Biochemist: The target is a carrier domain-containing protein from Paenibacillus.

Target sequence: MNRDAIEHEIAGIIQNMLKLPFVDADTDLIGETGVLDSLTVMRLLAEIERRYDFTLDEDDLTLDSISSIKRLAEWVIHSKQAGQ

Starting nanobody, numbered sequentially: EVQLVESGGGLVEAGGSLRLSCVASGLTSRIKIMAWFRQVPGQEREFVSHIARIGGMTYYADSVKGRFTISRDNAKNAMYLQMNELKPDDTAVYYCAALVRYVDDPLDRDEYDFWGQGTQVTVSS

A model of the two together, with the target as the first chain:
């Protein structure tokens, strides 16, 4: 799978949810400087499960895995490979 | 299949504290979010708080923020609600609920498929 394409797709989802003018792969998603609250994180994960047609396995999921678009894209790729 | 059993309700004076517990059984590894709702007779169940499996991230209704604390003990498959500075308006049946999938609106009671029996909390003036 193409990481850049996944990053762009995730960025688009986040921009639409939050109505932000710009989101890139280095944008902090959670934490003190993050743009997402816990409610929006749950919505994002729901959309990712629908978009990529898989169920997230939280055994390997950490807050660091969703700390940025880069990390989230890595986790999506990893989860799809492990879940196949 | 997830089963939820609440406990810890009771009668307490205004300003007092109670701690509610919810123990989950069945396919508990699939639980993504656990939540507390409450209901006054004649009204719909209203959201109180939730805690997510990922990072233990929490969210509170404005009416309880600062007074209630939700927590989770994954080893015991349990969720807790510490209720401080209780008010007569907090009187309700408190329900534990669980989600085994991520949803667009985890504050919406209609998204939850698994519910406990409820535990009564009564706050006297």

Structural biologist: Every structure and outcome here is a computed prediction, not a laboratory measurement.

Biochemist: The first mutant has arginine in place of Tyr102 and methionine in place of Val103, in the binder's CDR3. Tyr102 packs against target Met42, Leu45, Ala46 and Leu56 and hydrogen-bonds to Glu58, while Val103 only grazes the target. Do these edits impair binding?

Structural biologist: Yes, predicted binding is impaired, and no reliable pose emerges. Putting a charge on that largely nonpolar patch is a plausible cause, though either edit could contribute.

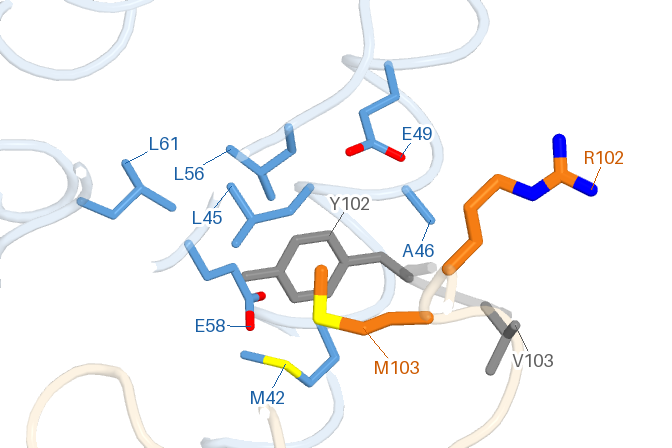
Arginine in place of Tyr102 and methionine in place of Val103 near target Met42, Leu45 and Glu58, with old side chains gray, new ones orange and target residues blue. Dashes in these pictures mark polar contacts in a single prediction; some don't hold up in repeat predictions, and the text doesn't count them.

Biochemist: Binder Ile31 brushes target Glu58, and binder Gly55 brushes target Leu63. Is binding impaired by tyrosine in place of Ile31 and proline in place of Gly55?

Structural biologist: No, it's predicted to be preserved, and the starting design remains the incumbent. Tyr31 finds no lasting contact and Pro55 stays marginal, suggesting both are peripheral, although packing shifts elsewhere around target Met42 and Leu56.

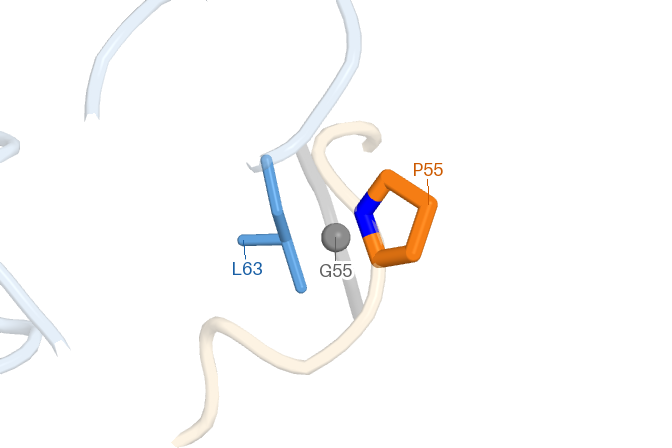
Proline in place of Gly55, beside target Leu63.

Biochemist: Binder Ile54, in CDR2, rests against target Leu61 and Ile66. Say we put glutamate in place of Ile54 and asparagine in place of Tyr102, which covers the target's Met42 patch. Gain, loss, or no real change?

Structural biologist: A large predicted loss, with no dependable placement of the binder. Both edits put polar groups where the target is hydrophobic, which probably explains it, but I can't apportion the damage.

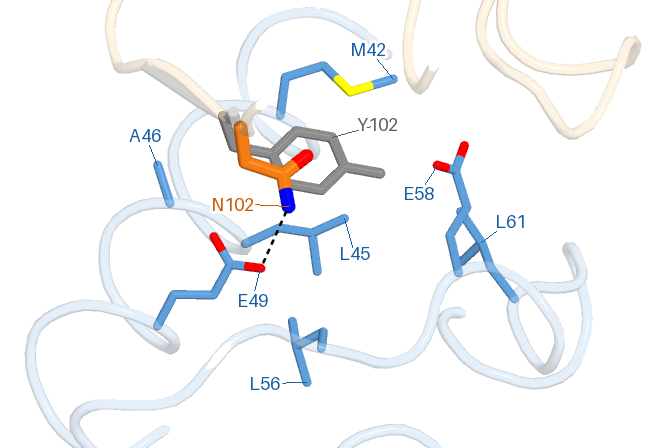
Asparagine in place of Tyr102, with target Met42, Leu45, Ala46 and Leu56.

Biochemist: Binder Arg53 forms salt bridges with target Glu58 and Asp59, while binder Glu111 has no stable contact. Should lysine in place of Arg53 and glutamine in place of Glu111 go into affinity maturation?

Structural biologist: Optional; predicted binding seems unaffected, so the incumbent stays. Lys53 still lies against target Glu58 but bridges only to Asp59, and binder Tyr102 slips off target Leu56. Keeping the positive charge beside this acidic pair may suffice.

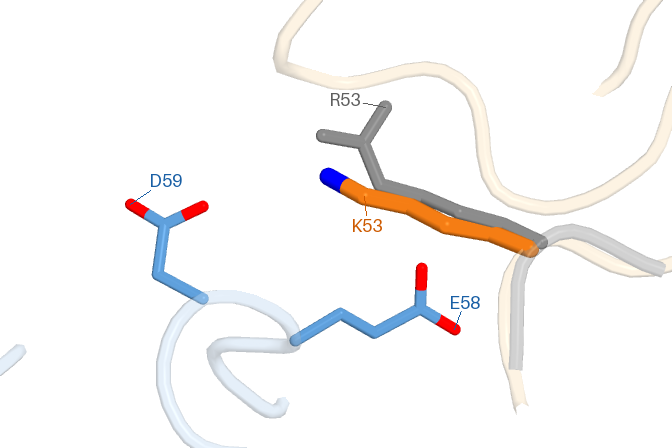
Lysine in place of Arg53, beside target Glu58 and Asp59.

Biochemist: In CDR1, Lys32 hydrogen-bonds to the backbone of target Leu56. In CDR2, His50 just reaches target Ser38. Is proline in place of Lys32, with tyrosine in place of His50, harmful or helpful?

Structural biologist: Helpful, by prediction, and this becomes the incumbent. Tyr50 hydrogen-bonds to target Ser38 and packs against Leu39 and Met42, while Pro32 only skims target Glu58. Binder Arg30 takes over the Leu56 bond and pairs with Glu58, and the backbone of binder Tyr102 bonds to target Glu49. Fuller coverage of the helix may help, though this mutant doesn't separate the edits.

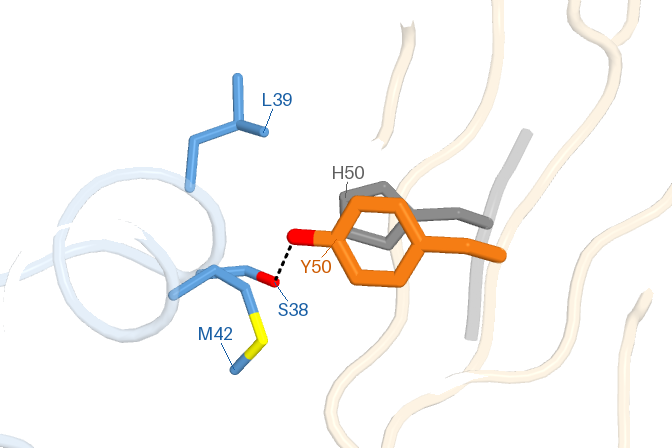
Tyrosine in place of His50, with target Ser38, Leu39 and Met42.

Biochemist: Binder Ala52 sits against target Met42. Can you tell me whether isoleucine in place of Ala52 damages the interface?

Structural biologist: Yes, modelled binding suffers. Ile52 reaches target Ser38 as well as Met42, but binder Arg30 loses its salt bridge and Tyr102 loses hold of target Glu49. In these surroundings, the extra bulk may shift how the binder sits.

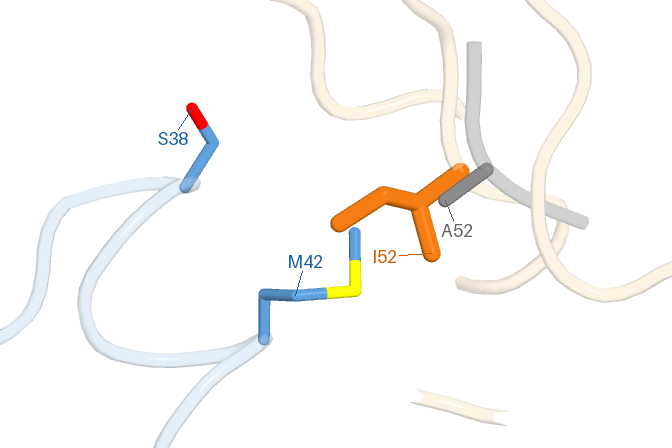
Isoleucine in place of Ala52, beside target Ser38 and Met42.

Biochemist: Binder Tyr102 spans the target helix from Met42 to Glu49 and bonds to Glu58, while binder Asp104 pairs with target Arg50. Does methionine in place of Tyr102, with tryptophan in place of Asp104, impair binding?

Structural biologist: Yes, binding is predicted to weaken. Met102 keeps much of the packing, and Trp104 meets target Met17 and Arg43. However, the Glu58 hydrogen bond and the salt bridges from binder positions 30 and 104 disappear. The new contacts apparently don't compensate.

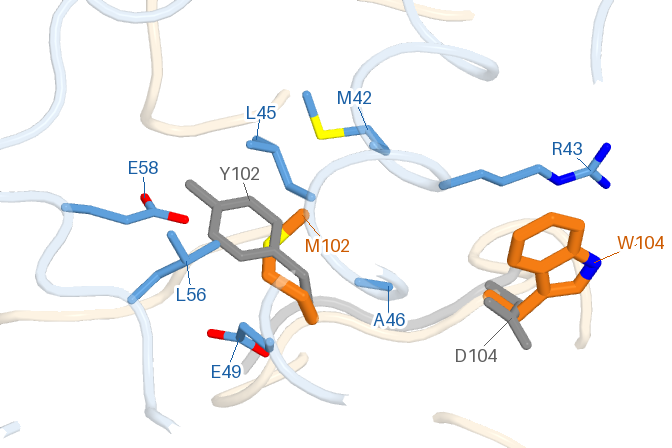
Methionine in place of Tyr102 and tryptophan in place of Asp104, with target Met42, Arg43 and Glu58.

Biochemist: Binder Pro32 lightly touches target Glu58. Is binding impaired by restoring lysine in place of Pro32?

Structural biologist: No, it's preserved in the prediction, and the incumbent keeps proline. Lys32 regains the bond to target Leu56 and leans on Glu58, while binder Arg30 gives up its bonds to both. The two basic residues seem to substitute for each other.

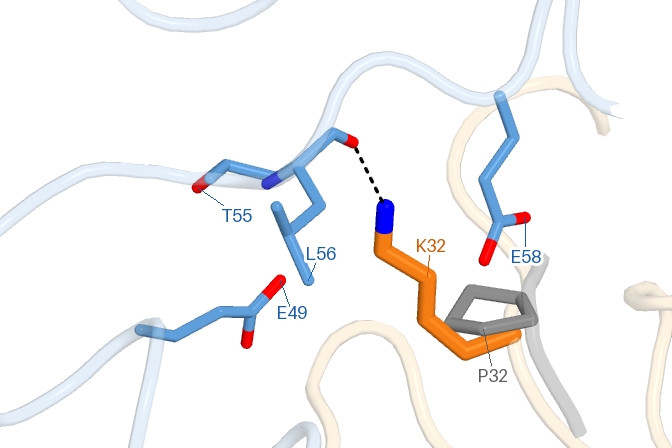
Lysine in place of Pro32, near target Leu56 and Glu58.

Biochemist: Say we put histidine back in place of Tyr50, which contacts target Ser38, Leu39 and Met42. Gain, loss, or no real change?

Structural biologist: A predicted loss. His50 keeps the hydrogen bond to Ser38 but lacks the packing, and binder Arg30, Thr58 and Tyr102 each lose a hydrogen bond. The larger ring therefore seems to account for the earlier gain.

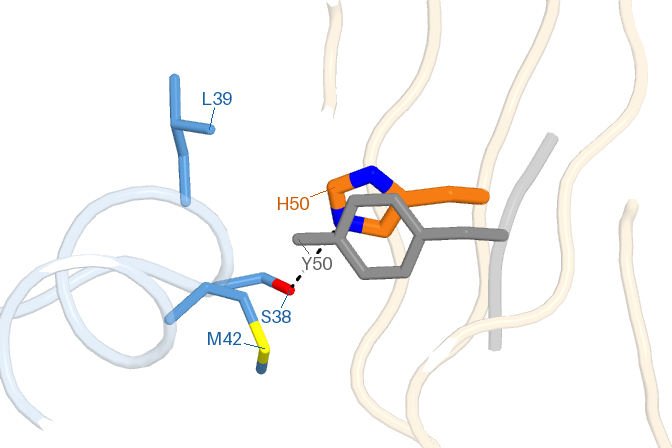
Histidine in place of Tyr50, with target Ser38, Leu39 and Met42.

Biochemist: Binder Val103 grazes target Met42 and Ala46, and Asp104 bridges to target Arg50. Should isoleucine in place of Val103 and asparagine in place of Asp104 go forward?

Structural biologist: No; they seem to undermine predicted binding. Ile103 lies against target Arg50 and bonds through its backbone to Glu49, but Asn104 has no consistent partner, and binder Arg30 loses its bonds. Removing the charge opposite Arg50 may be part of the cost.

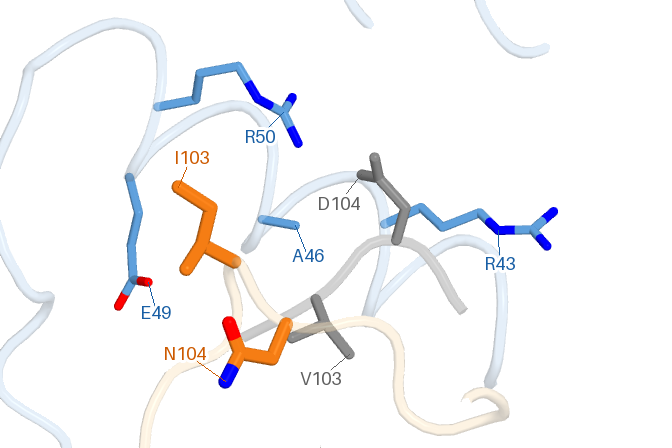
Isoleucine in place of Val103 and asparagine in place of Asp104, near target Ala46, Glu49 and Arg50.

Biochemist: Binder Ile33 and Ala52 both press on target Met42. Is alanine in place of Ile33, with isoleucine in place of Ala52, harmful or helpful?

Structural biologist: Helpful, the prediction suggests, and both edits enter the incumbent. Ile52 covers target Ser38, Val41 and Met42, while Ala33 hardly reaches Met42. Binder Ile54 gains target Leu63, and binder Met57 gains target Asp37. Since Ile52 alone is unfavorable, shrinking residue 33 probably makes room for it.

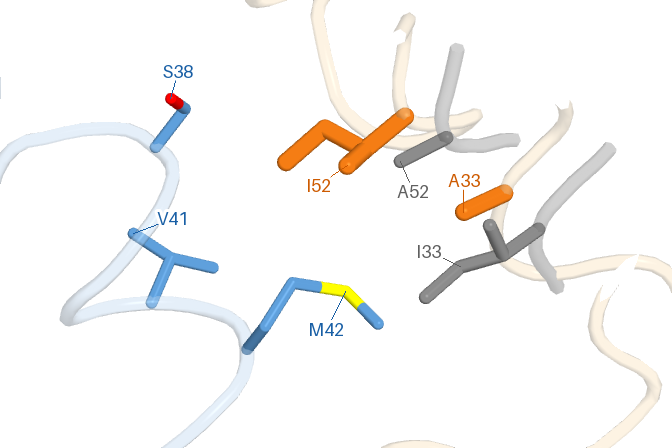
Isoleucine in place of Ala52 and alanine in place of Ile33, with target Ser38, Val41 and Met42.

Biochemist: Binder Tyr50 now engages target Ser38 and the Leu39 backbone, but has left Met42. Would histidine in place of Tyr50 damage this interface?

Structural biologist: No, it's expected to benefit binding, and this becomes the incumbent. His50 keeps both the hydrogen bond and the packing at Ser38, while binder Tyr59 and Leu107 settle onto target Leu39. The same edit has reversed its effect, perhaps because, with Ile52 covering the helix, a smaller ring lets its neighbors close in.

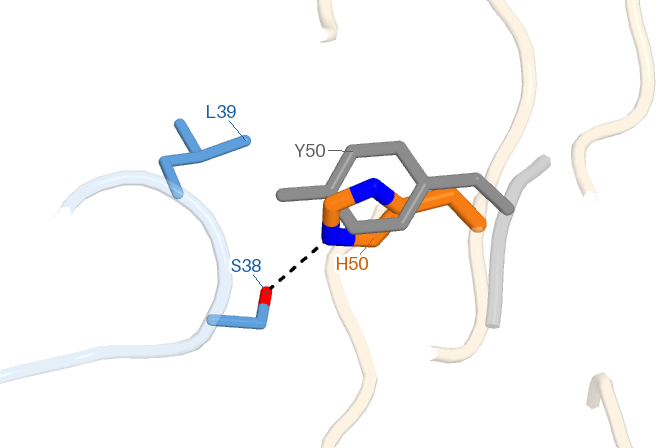
Histidine in place of Tyr50, beside target Ser38 and Leu39.

Biochemist: Binder Ile52 covers target Ser38, Val41 and Met42, and Val103 skims target Met42, Arg43 and Ala46. Does leucine in place of Ile52, with arginine in place of Val103, impair binding?

Structural biologist: Yes, computed binding is impaired. Both new residues keep their predecessors' contacts, so the contacts don't explain it.

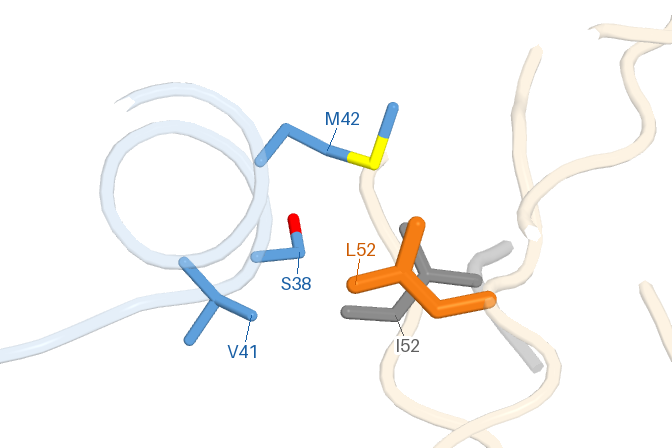
Leucine in place of Ile52, with target Ser38, Val41 and Met42.

Biochemist: Binder Ile54 nestles among target Leu61, Leu63 and Ile66, while Tyr102 holds the target's Met42 patch and Glu58. Is binding impaired by valine in place of Ile54 and threonine in place of Tyr102?

Structural biologist: Yes, severely, in the prediction. Val54 no longer reaches target Leu63. Thr102 bonds to target Glu49 but abandons Met42, Leu45 and Glu58, and binder Arg53 shifts its salt bridge to target Asp59. Shortening both side chains probably leaves the hydrophobic patches underfilled.

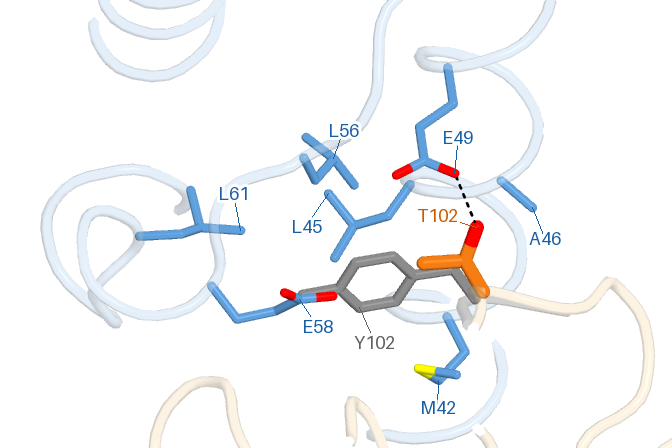
Threonine in place of Tyr102, with target Met42, Ala46, Glu49 and Leu56.

Biochemist: Say we put only leucine in place of Ile52, over target Ser38, Val41 and Met42. Gain, loss, or no real change?

Structural biologist: No real change is predicted, so isoleucine stays. Leucine covers the same residues. That implicates Arg103 in the earlier pair, alone or in combination, possibly through repulsion from target Arg43.

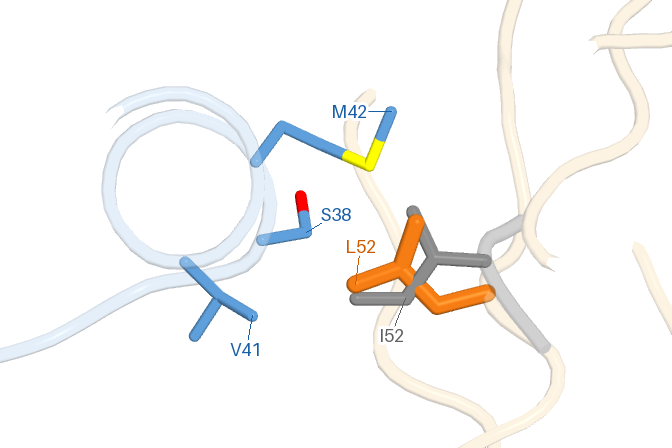
Leucine in place of Ile52, beside target Ser38, Val41 and Met42.

Biochemist: Binder Ile52 occupies that same site, and Tyr59 rests on target Leu39. Should lysine in place of Ile52 and isoleucine in place of Tyr59 go into affinity maturation?

Structural biologist: No; they're predicted to undermine binding badly, and no trustworthy pose remains. Burying a charge against target Val41 and Met42 is a likely problem, though losing the aromatic ring could also matter.

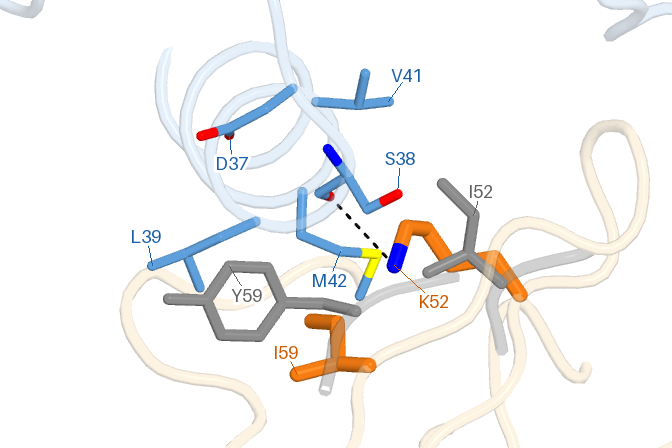
Lysine in place of Ile52 and isoleucine in place of Tyr59, near target Ser38, Leu39, Val41 and Met42.

Biochemist: Binder Pro106 touches target Leu39 and Met42, adjoining the patch under Tyr102. Is alanine in place of Tyr102, with tryptophan in place of Pro106, harmful or helpful?

Structural biologist: Very harmful, by prediction. The binder can't be placed with confidence, so I can only infer that alanine strips away packing while tryptophan may crowd the helix or reshape CDR3.

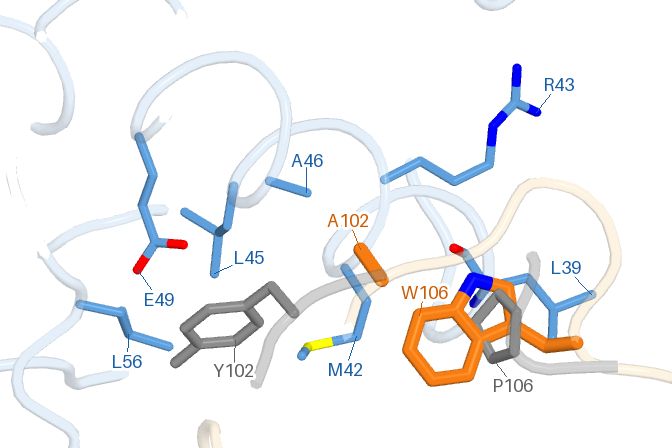
Alanine in place of Tyr102 and tryptophan in place of Pro106, with target Leu39, Met42 and Leu45.

Biochemist: Binder Arg53 holds target Glu58 by a salt bridge and a backbone hydrogen bond, and Leu107 lies on target Leu39. Can you tell me whether leucine in place of Arg53 and glycine in place of Leu107 damage the interface?

Structural biologist: Yes, binding is expected to suffer. Leu53 makes no persistent contact, and Gly107 scarcely reaches Leu39. Either the lost charge pair or the lost packing could be responsible.

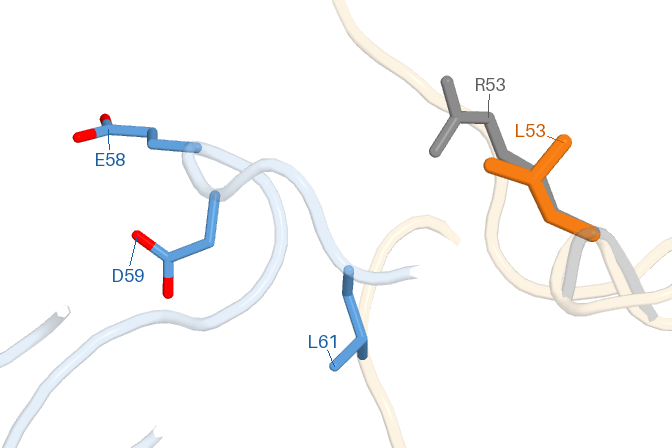
Leucine in place of Arg53, near target Glu58, Asp59 and Leu61.

Biochemist: Which design comes out best overall?

Structural biologist: The one with proline in place of Lys32, alanine in place of Ile33 and isoleucine in place of Ala52, with His50 as at the start. Its predicted binding is far better than the starting design's, and its modelled interface is moderately confident.

Final sequence: EVQLVESGGGLVEAGGSLRLSCVASGLTSRIPAMAWFRQVPGQEREFVSHIIRIGGMTYYADSVKGRFTISRDNAKNAMYLQMNELKPDDTAVYYCAALVRYVDDPLDRDEYDFWGQGTQVTVSS

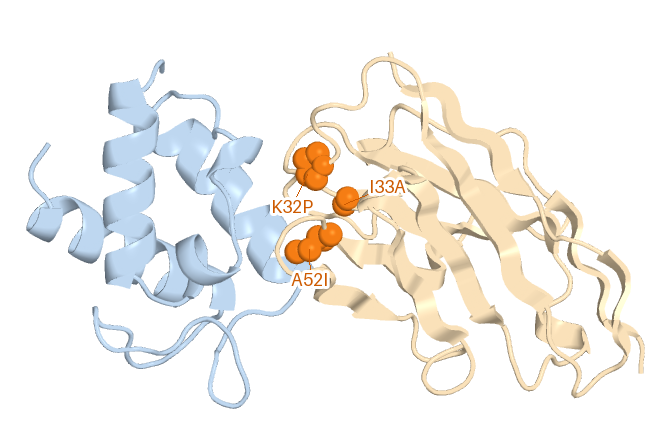
The whole final complex, with the target pale blue, the binder pale orange and side chains that differ from the start as orange spheres.

Biochemist: So what does this target want from a binder?

Structural biologist: The predictions favor close hydrophobic packing around target Leu39, Val41 and Met42. On the binder, that means isoleucine or leucine at 52 paired with a small Ala33, and in that setting histidine at 50 to bond with target Ser38. Binder Met57, Tyr59, Pro106 and Leu107 extend the coverage, Ile54 fills the target's Leu61, Leu63 and Ile66 patch, and Tyr102 supplies both a broad ring and a hydrogen bond. Complementary charges surround this, with binder Arg30 and Arg53 facing target Glu58, and binder Asp104 facing target Arg50.

They disfavor mutants that replace Tyr102, put charges at binder positions 52, 54 or 103, or remove them at 53 or 104, though all that evidence comes from paired edits. They also argue against adding bulk at 50 or 52 without considering the neighbors, since the favored sizes at 33, 50 and 52 appear to depend on one another.